# Shaping an antibody against a glutaredoxin domain-containing protein

The binder, an antibody Fv, covers a surface of loops and neighbouring helices on its target, a glutaredoxin domain-containing protein. Exposed backbone lies there among charged and nonpolar side chains.

Target sequence: MKKVTIYSTPTCGYCKIAKQFFKDKGIDFTEIDVTTDLAGRQALEQKIGRITGVPVITIDEEAVVGFDQAHIAKMLGI

Starting design: VH: QVQLVQSGAEVKKPGASVKVSCKAFGYDFLDYWMHWVRQAPGQGLEWVGWIDPYSGNTRYAQKFQGRVTMTRDTSISTAYMELSRLRSDDTAVYYCARMNLWDTYALDSWGQGTMVTVSS VL: DIQMTQSPSSVSASVGDRVTIACQASQYIYNAVNWYQQRPGKAPQLLIYAASTLQSGVPSRFSGSGSGTDFTLTINSLQPEDFATYYCQQHLNYTLTFGGGTKLEIK

Modelled complex:
Amino acid sequence: MKKVTIYSTPTCGYCKIAKQFFKDKGIDFTEIDVTTDLAGRQALEQKIGRITGVPVITIDEEAVVGFDQAHIAKMLGI
Amino acid sequence: QVQLVQSGAEVKKPGASVKVSCKAFGYDFLDYWMHWVRQAPGQGLEWVGWIDPYSGNTRYAQKFQGRVTMTRDTSISTAYMELSRLRSDDTAVYYCARMNLWDTYALDSWGQGTMVTVSS
Amino acid sequence: DIQMTQSPSSVSASVGDRVTIACQASQYIYNAVNWYQQRPGKAPQLLIYAASTLQSGVPSRFSGSGSGTDFTLTINSLQPEDFATYYCQQHLNYTLTFGGGTKLEIK
Repeated sequence: MKKVTIYSTPTCGYCKIAKQFFKDKGIDFTEIDVTTDLAGRQALEQKIGRITGVPVITIDEEAVVGFDQAHIAKMLGI
Repeated sequence: QVQLVQSGAEVKKPGASVKVSCKAFGYDFLDYWMHWVRQAPGQGLEWVGWIDPYSGNTRYAQKFQGRVTMTRDTSISTAYMELSRLRSDDTAVYYCARMNLWDTYALDSWGQGTMVTVSS
Repeated sequence: DIQMTQSPSSVSASVGDRVTIACQASQYIYNAVNWYQQRPGKAPQLLIYAASTLQSGVPSRFSGSGSGTDFTLTINSLQPEDFATYYCQQHLNYTLTFGGGTKLEIK
């Protein structure tokens, strides 16, 4: 029920880890490539300011910079 | 050229505090988290914590919670680590190291280290 | 807290030898492992990230492998400059843990 979005780049290895974690747990997610999706990038910048790394994971209204697996699992109740 | 230049060696008595600086050159200071890692003489590497220079957010290893404070001054591209209530087993070389959050997630550049000696 | 158990603690080898260093994580960490080299009196230097990817400028005689909990660093055809201490390091959950180190000494 919670909306999960992963902001990523094609070269981001940790983004691959995050996506694999969500797949393993059966969590649906949307992926936005910040190098090609300018509207998506701008929306994220409005939420968090400067993007200083990827992935950035949003769960509903909350943003997590990086893949803090334990924190994200807690936010999702898994 | 990326370079991290740390403040000079410190000698402290037990119970005192120390503040080590790390000045960044050759890259945008706001784009990399700064980690601090220490190494006691003849021992391995021990992570102390990190600061995100853009947000000022920090995370500390459990062992150092309550005794360490990491700060930065973005106007001079400098990170700081302050360790309080020093004891003899805090004697170590303290390194700053930057982390690339875009692809490597690794400490890809290190300062030269700052020796902190705690003795009575 | 994720522990990294590194073995052996030391190894003695000759120039030209092949050396393998192991690192085991206390829980599943995908490929969130980096390897560092530290020469005596110097700061550590990054060798390998994401378990198997060489950092720019690192000689191809270094390689890394593994996933999940078991990781290895391999040095093919040791050179004199490779005699150093090596550390594995995990970064899952943005809390870092180093292995205990492996001192590689010249025989």

All structures and binding outcomes here are computed, not measured. Numbering is sequential along each chain. Binder residues carry VH or VL, and unprefixed residues are the target's. Each step modifies the template, the best design so far.

## 1. VH D31Y

Can tyrosine replace VH D31 in CDR-H1, which forms a salt bridge with R50?

Prediction: Computed binding goes down. Tyrosine rests against R50 and T52, but this packing probably cannot repay the lost charge pairing.

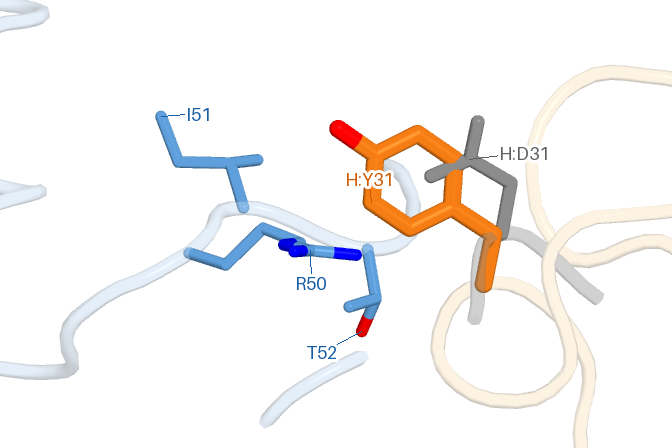
VH D31Y beside R50 and T52, with the old side chain gray, the new orange and target residues blue. Dashes in these pictures mark polar contacts in a single prediction; the text counts only contacts that most of the models share.

## 2. VH W102F

In CDR-H3, VH W102 contacts T9 and I51 through V54, and hydrogen-bonds to the T52 backbone. How does phenylalanine compare?

Prediction: It comes out behind. The smaller ring loses T9, I51 and the hydrogen bond, suggesting that tryptophan's breadth and ring NH suit this loop.

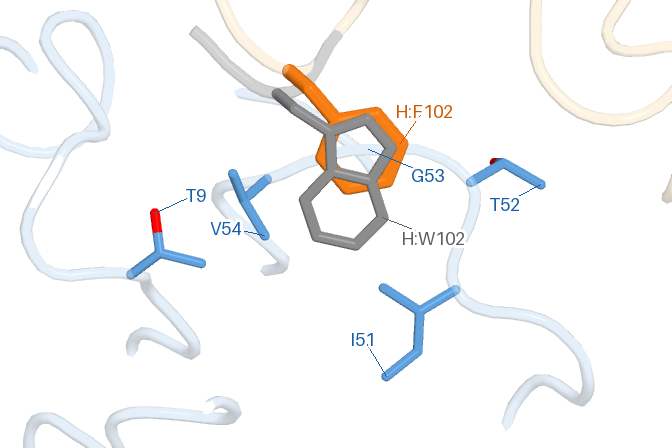
VH W102F with T9 and I51 through V54.

## 3. VH T104Y

VH T104 in CDR-H3 has no consistent target partner. What does tyrosine do here?

Prediction: The change is predicted to diminish binding. Tyrosine meets G13, and VL Y30 gains a hydrogen bond to D24, so the contacts leave the decline unexplained.

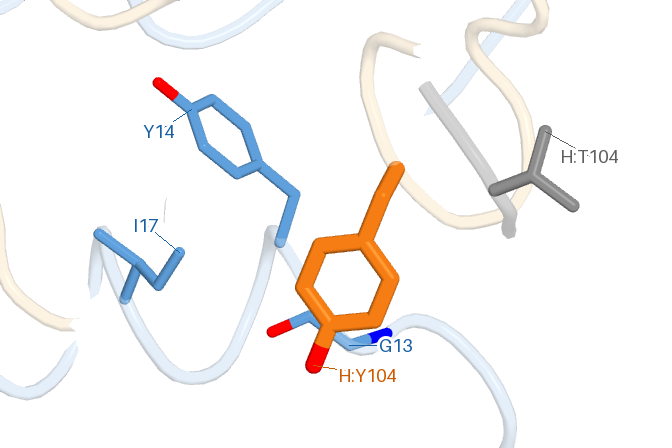
VH T104Y near G13, Y14 and I17.

## 4. VL Y30T

What if VL Y30 in CDR-L1, lying against the helical I17 and Q20, becomes threonine?

Prediction: Computed binding drops sharply. Threonine only grazes Q69, and VL L92 loses Y14, although VL H91 adds a hydrogen bond there. Threonine is probably too short to cover the helix.

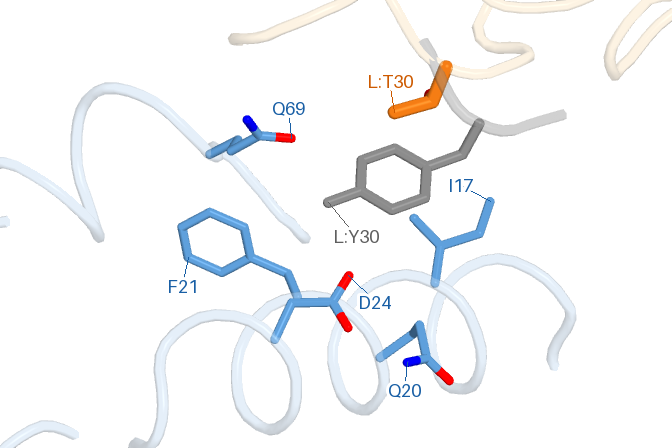
VL Y30T with I17, Q20 and Q69.

## 5. VH Y54L + VH Y105L + VL N93M

VH Y54 (CDR-H2) contacts R50 and T52, VH Y105 (CDR-H3) contacts Y14 and V54, and VL N93 (CDR-L3) hydrogen-bonds to Y14 and Q69. Can nonpolar side chains serve instead?

Prediction: The design comes out far behind. Its modelled placement is too uncertain to assign contacts or blame, though all three original residues hydrogen-bond to target backbone.

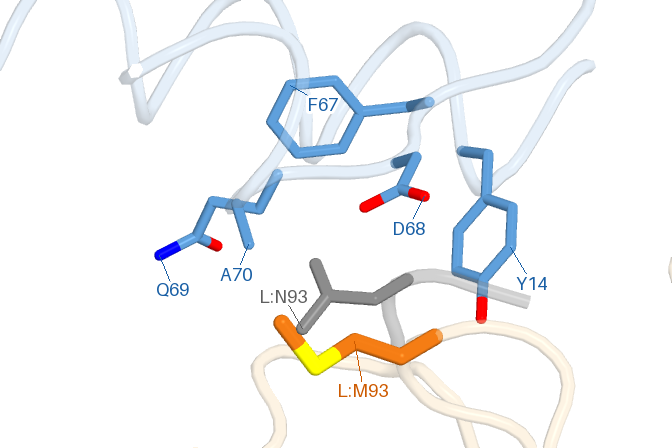
VL N93M near Y14 and Q69.

## 6. VL Y30R + VL H91W + VL L92W

VL Y30 covers I17 and Q20, while VL H91 and VL L92 in CDR-L3 touch Y14. How do arginine and two tryptophans fare?

Prediction: They are predicted to destabilize the complex greatly. VL R30 and VL W92 contact I17, and VL W91 retains Y14, but VL N93 loses its Y14 hydrogen bond. The added bulk may disturb the loop's fit.

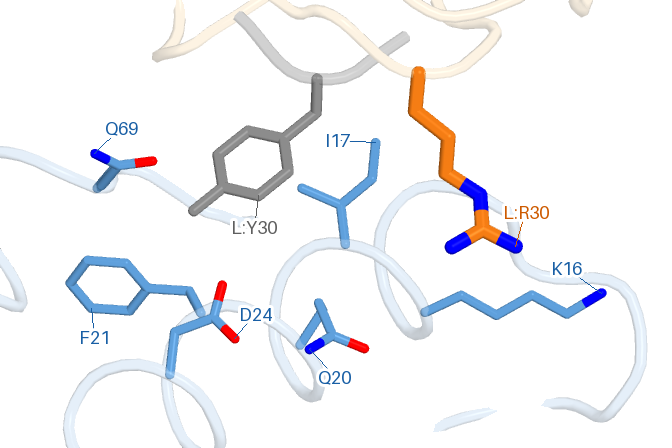
VL Y30R beside K16, I17 and Q20.

## 7. VH L30W + VH L101F

VH L30 (CDR-H1) leans on R50, and VH L101 (CDR-H3) pairs backbone to backbone with V54. What if both become aromatic?

Prediction: Computed binding falls steeply. Both contacts survive and VL Y94 gains others at V65 and G66, while VL N93 loses its Y14 hydrogen bond. These shifts hardly explain so large a fall.

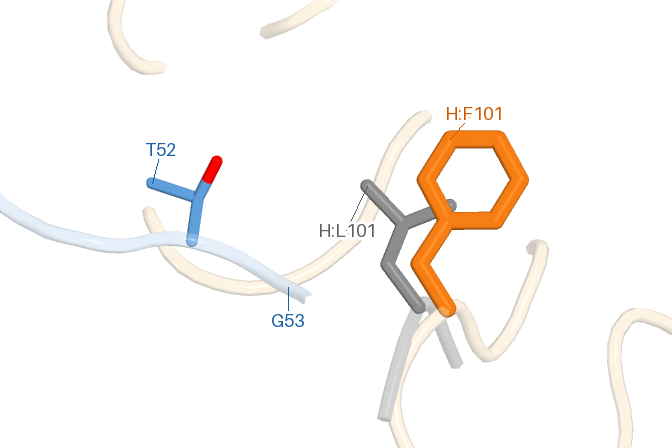
VH L101F near T52 and G53.

## 8. VL Y30F

Does VL Y30 need its hydroxyl as it sits against I17 and Q20?

Prediction: Removing it is predicted to diminish binding. Phenylalanine keeps I17 but trades Q20 for F21. This partly polar helix face seems to prefer a ring with a polar tip.

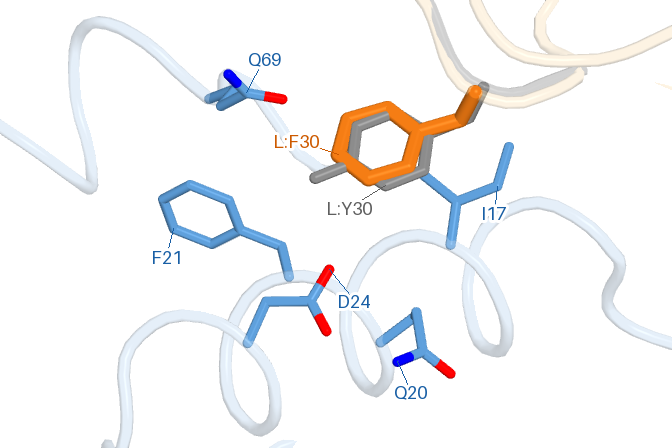
VL Y30F with I17, Q20 and F21.

## 9. VH S55R

VH S55 in CDR-H2 has no consistent target partner. What does arginine do here?

Prediction: It is predicted to boost binding and enters the template. Arginine hydrogen-bonds to T52 and the backbones of I48 and R50, and touches V65. Its length and multiple donors likely let it reach oxygens that serine cannot.

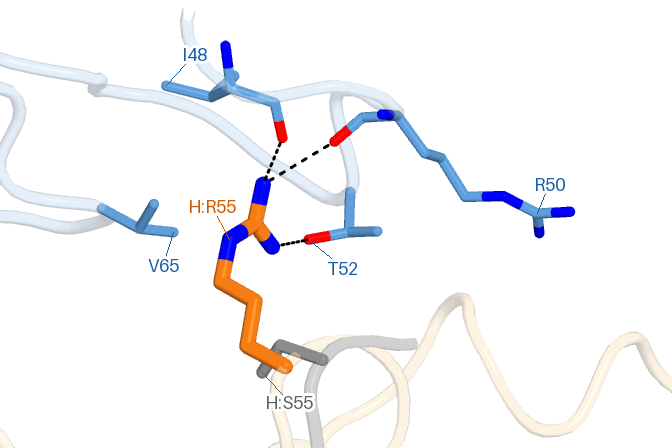
VH S55R with I48, R50, T52 and V65.

## 10. VH Y105F + VL Y94F

VH Y105 and VL Y94 (CDR-L3) both touch Y14, and hydrogen-bond to the V54 and F67 backbones respectively. Can phenylalanines stand in?

Prediction: The pair comes out behind. Both rings still meet Y14, but both hydrogen bonds vanish, which is the likely cost.

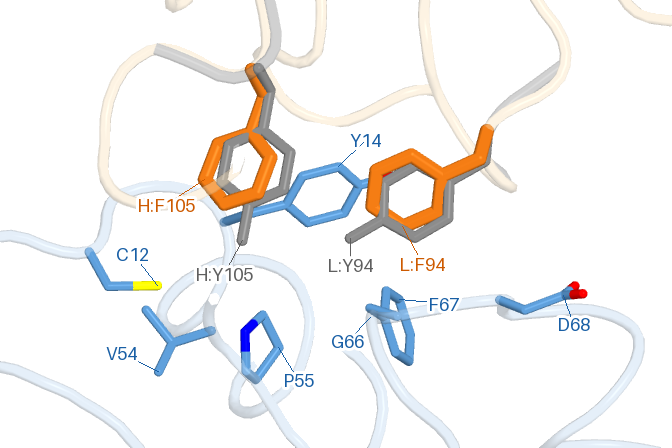
VH Y105F + VL Y94F around Y14, V54 and F67.

## 11. VL N93D + VL Y94R

VL N93 hydrogen-bonds to Y14 and Q69, and VL Y94 lies against Y14, G66 and F67. What happens when both become charged?

Prediction: Computed binding goes up, and both changes join the template. VL R94 forms a salt bridge with D68 and hydrogen-bonds to the V65 backbone, while VL D93 only brushes D68 through A70. VL L92 moves from Y14 to F67 and Q69, and VL Y30 bonds to D24. The charge pairing plausibly helps, though neither change is isolated.

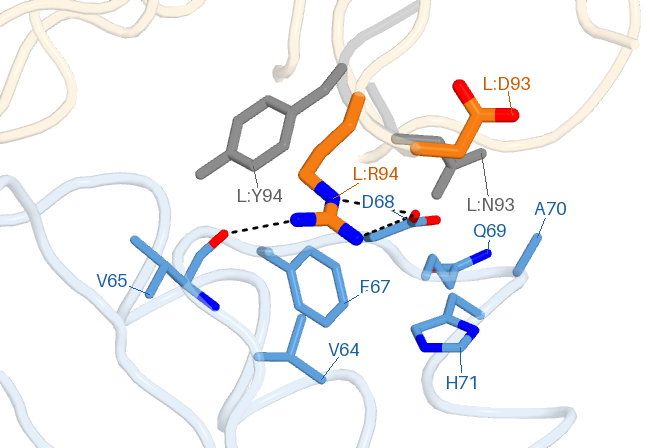
VL N93D + VL Y94R near V65, D68 and A70.

## 12. VH Y54F + VH Y105P + VL A32L

VH Y54 and VH Y105 hydrogen-bond to the R50 and V54 backbones, and VL A32 (CDR-L1) touches Y14. How do phenylalanine, proline and leucine compare?

Prediction: They come out far behind. Both bonds disappear, and although VL L32 adds I17, VL Y30 loses Q20, F21 and D24. Proline may also distort CDR-H3.

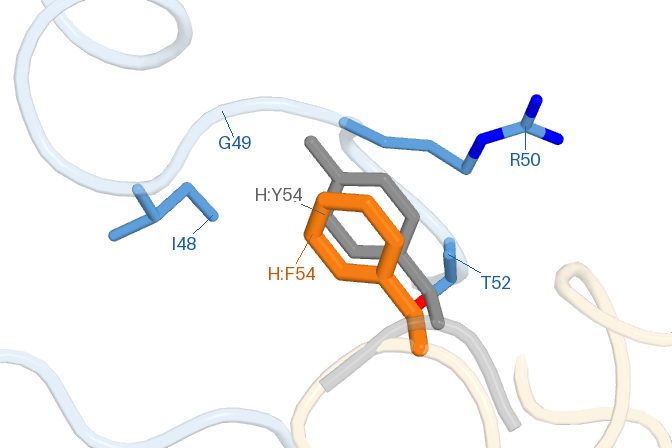
VH Y54F beside R50 and T52.

## 13. VH Y54Q + VH W102S + VL N31I

VH Y54 and VH W102 together span R50 through V54, while VL N31 (CDR-L1) skims I17. What follows from replacing all three?

Prediction: Computed binding goes down markedly. VL I31 settles against I17, but VH Q54 keeps only its R50 packing and VH S102 scarcely reaches the loop. Lost aromatic surface is a likely cause.

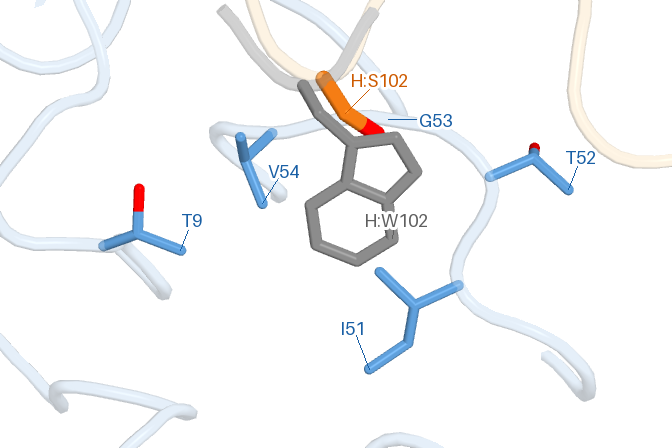
VH W102S with I51 through V54.

## 14. VH W102L

Can leucine take over from VH W102 along I51 through V54?

Prediction: It is predicted to destabilize the complex. Leucine loses T52 and the binder shifts. Despite some new contacts, VH Y54 and VH L101 lose their bonds to target backbone, suggesting that tryptophan helps seat the antibody.

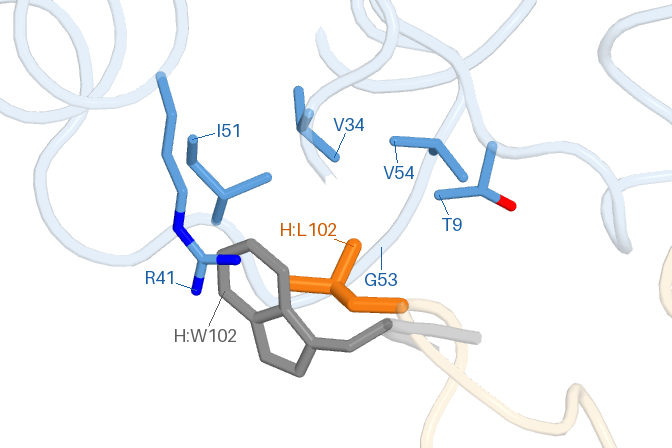
VH W102L near I51, G53 and V54, with the old binder laid onto the new pose.

## 15. VL R94F

VL R94 pairs with D68 and bonds to the V65 backbone. How does phenylalanine fare there?

Prediction: It comes out behind. The ring contacts Y14 and G66 through D68, which apparently fails to offset the lost polar interactions in this template.

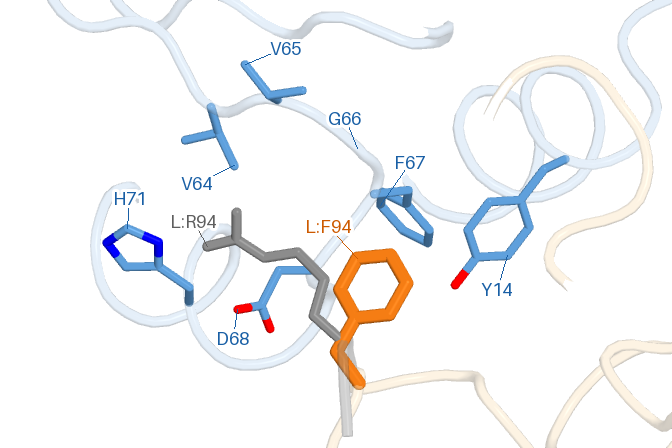
VL R94F with Y14, V65 and D68.

## 16. VL H91T + VL R94F + VL T95D

In CDR-L3, the VL H91 backbone bonds to Y14, VL R94 pairs with D68, and VL T95 makes no lasting contact. What if all three change?

Prediction: The combination is predicted to stabilize the complex and becomes the template. VL F94 covers G66 through D68, its backbone bonding to D68. VL D93 now contacts A70 and bonds to its backbone, despite nearing the like-charged D68. VL T91 makes only glancing contact, and VL D95 none that persists. Since VL R94F alone falls behind, one or both companions may reposition the loop.

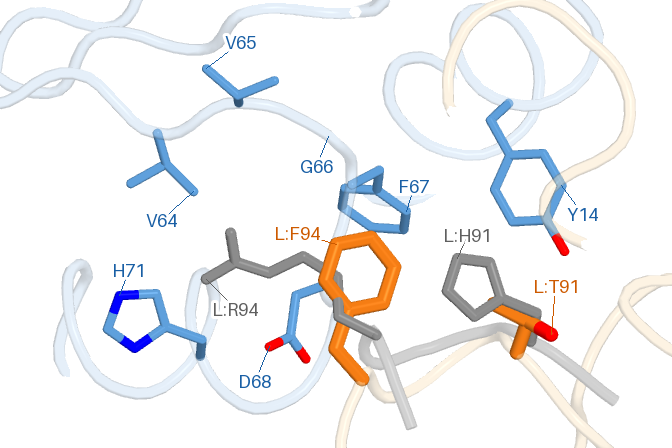
VL H91T + VL R94F near Y14, F67 and D68.

## 17. VH Y54F + VH R59N + VL F94K

VH Y54 bonds to the R50 backbone, VH R59 (CDR-H2) forms a salt bridge with D68, and VL F94 covers G66 through D68. What does replacing them do?

Prediction: Computed binding holds about level, so the template stays. The R50 hydrogen bond and D68 salt bridge go, but VH F54 adds G49 and VL K94 bonds to the F67 backbone. Gains and losses may cancel.

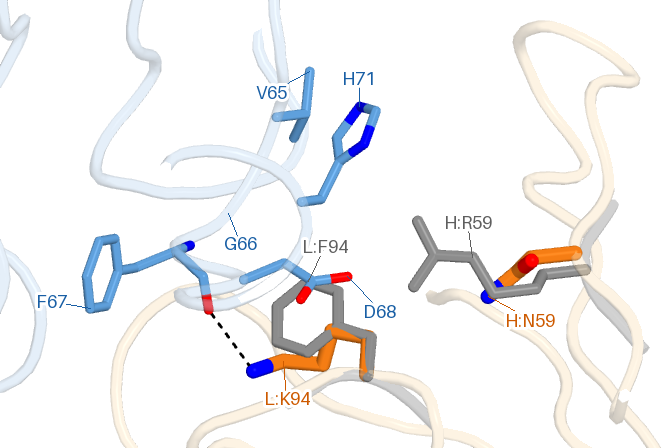
VH R59N + VL F94K near F67 and D68.

## What this target wants

The best design, from step 16, comes out far ahead of the start in the prediction. It carries VH S55R + VL H91T + VL N93D + VL Y94F + VL T95D.

Final design: VH: QVQLVQSGAEVKKPGASVKVSCKAFGYDFLDYWMHWVRQAPGQGLEWVGWIDPYRGNTRYAQKFQGRVTMTRDTSISTAYMELSRLRSDDTAVYYCARMNLWDTYALDSWGQGTMVTVSS VL: DIQMTQSPSSVSASVGDRVTIACQASQYIYNAVNWYQQRPGKAPQLLIYAASTLQSGVPSRFSGSGSGTDFTLTINSLQPEDFATYYCQQTLDFDLTFGGGTKLEIK

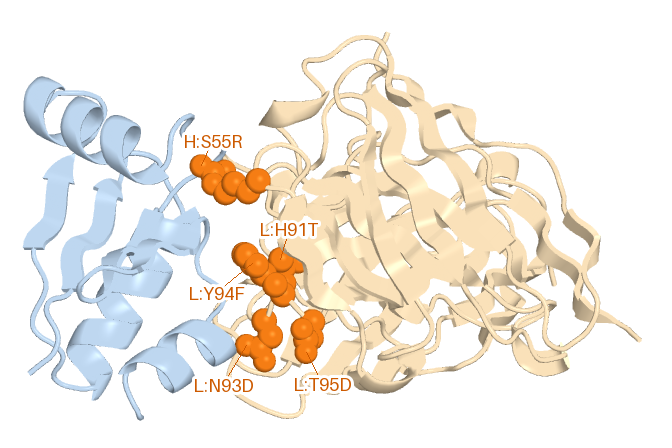
The final complex, target pale blue and binder pale orange, with side chains that differ from the start as orange spheres.

Along I48 through V54, the predictions favor charge pairing, broad packing and bonds to exposed backbone. Acidic VH D28 and VH D31 meet R50, VH R55 supplies long-reaching donors, and VH W102 outperforms smaller replacements. Tyrosine suits VL 30, against I17 and Q20, and apparently VH 105, against Y14 and V54.

Along G66 through A70, the predictions favor treating CDR-L3 as a unit, since the preferred side chain at VL 94 depends on its neighbours. They argue against shrinking VH W102 or VL Y30, trading the VH D31 charge for a ring, and adding aromatic bulk merely to gain contact.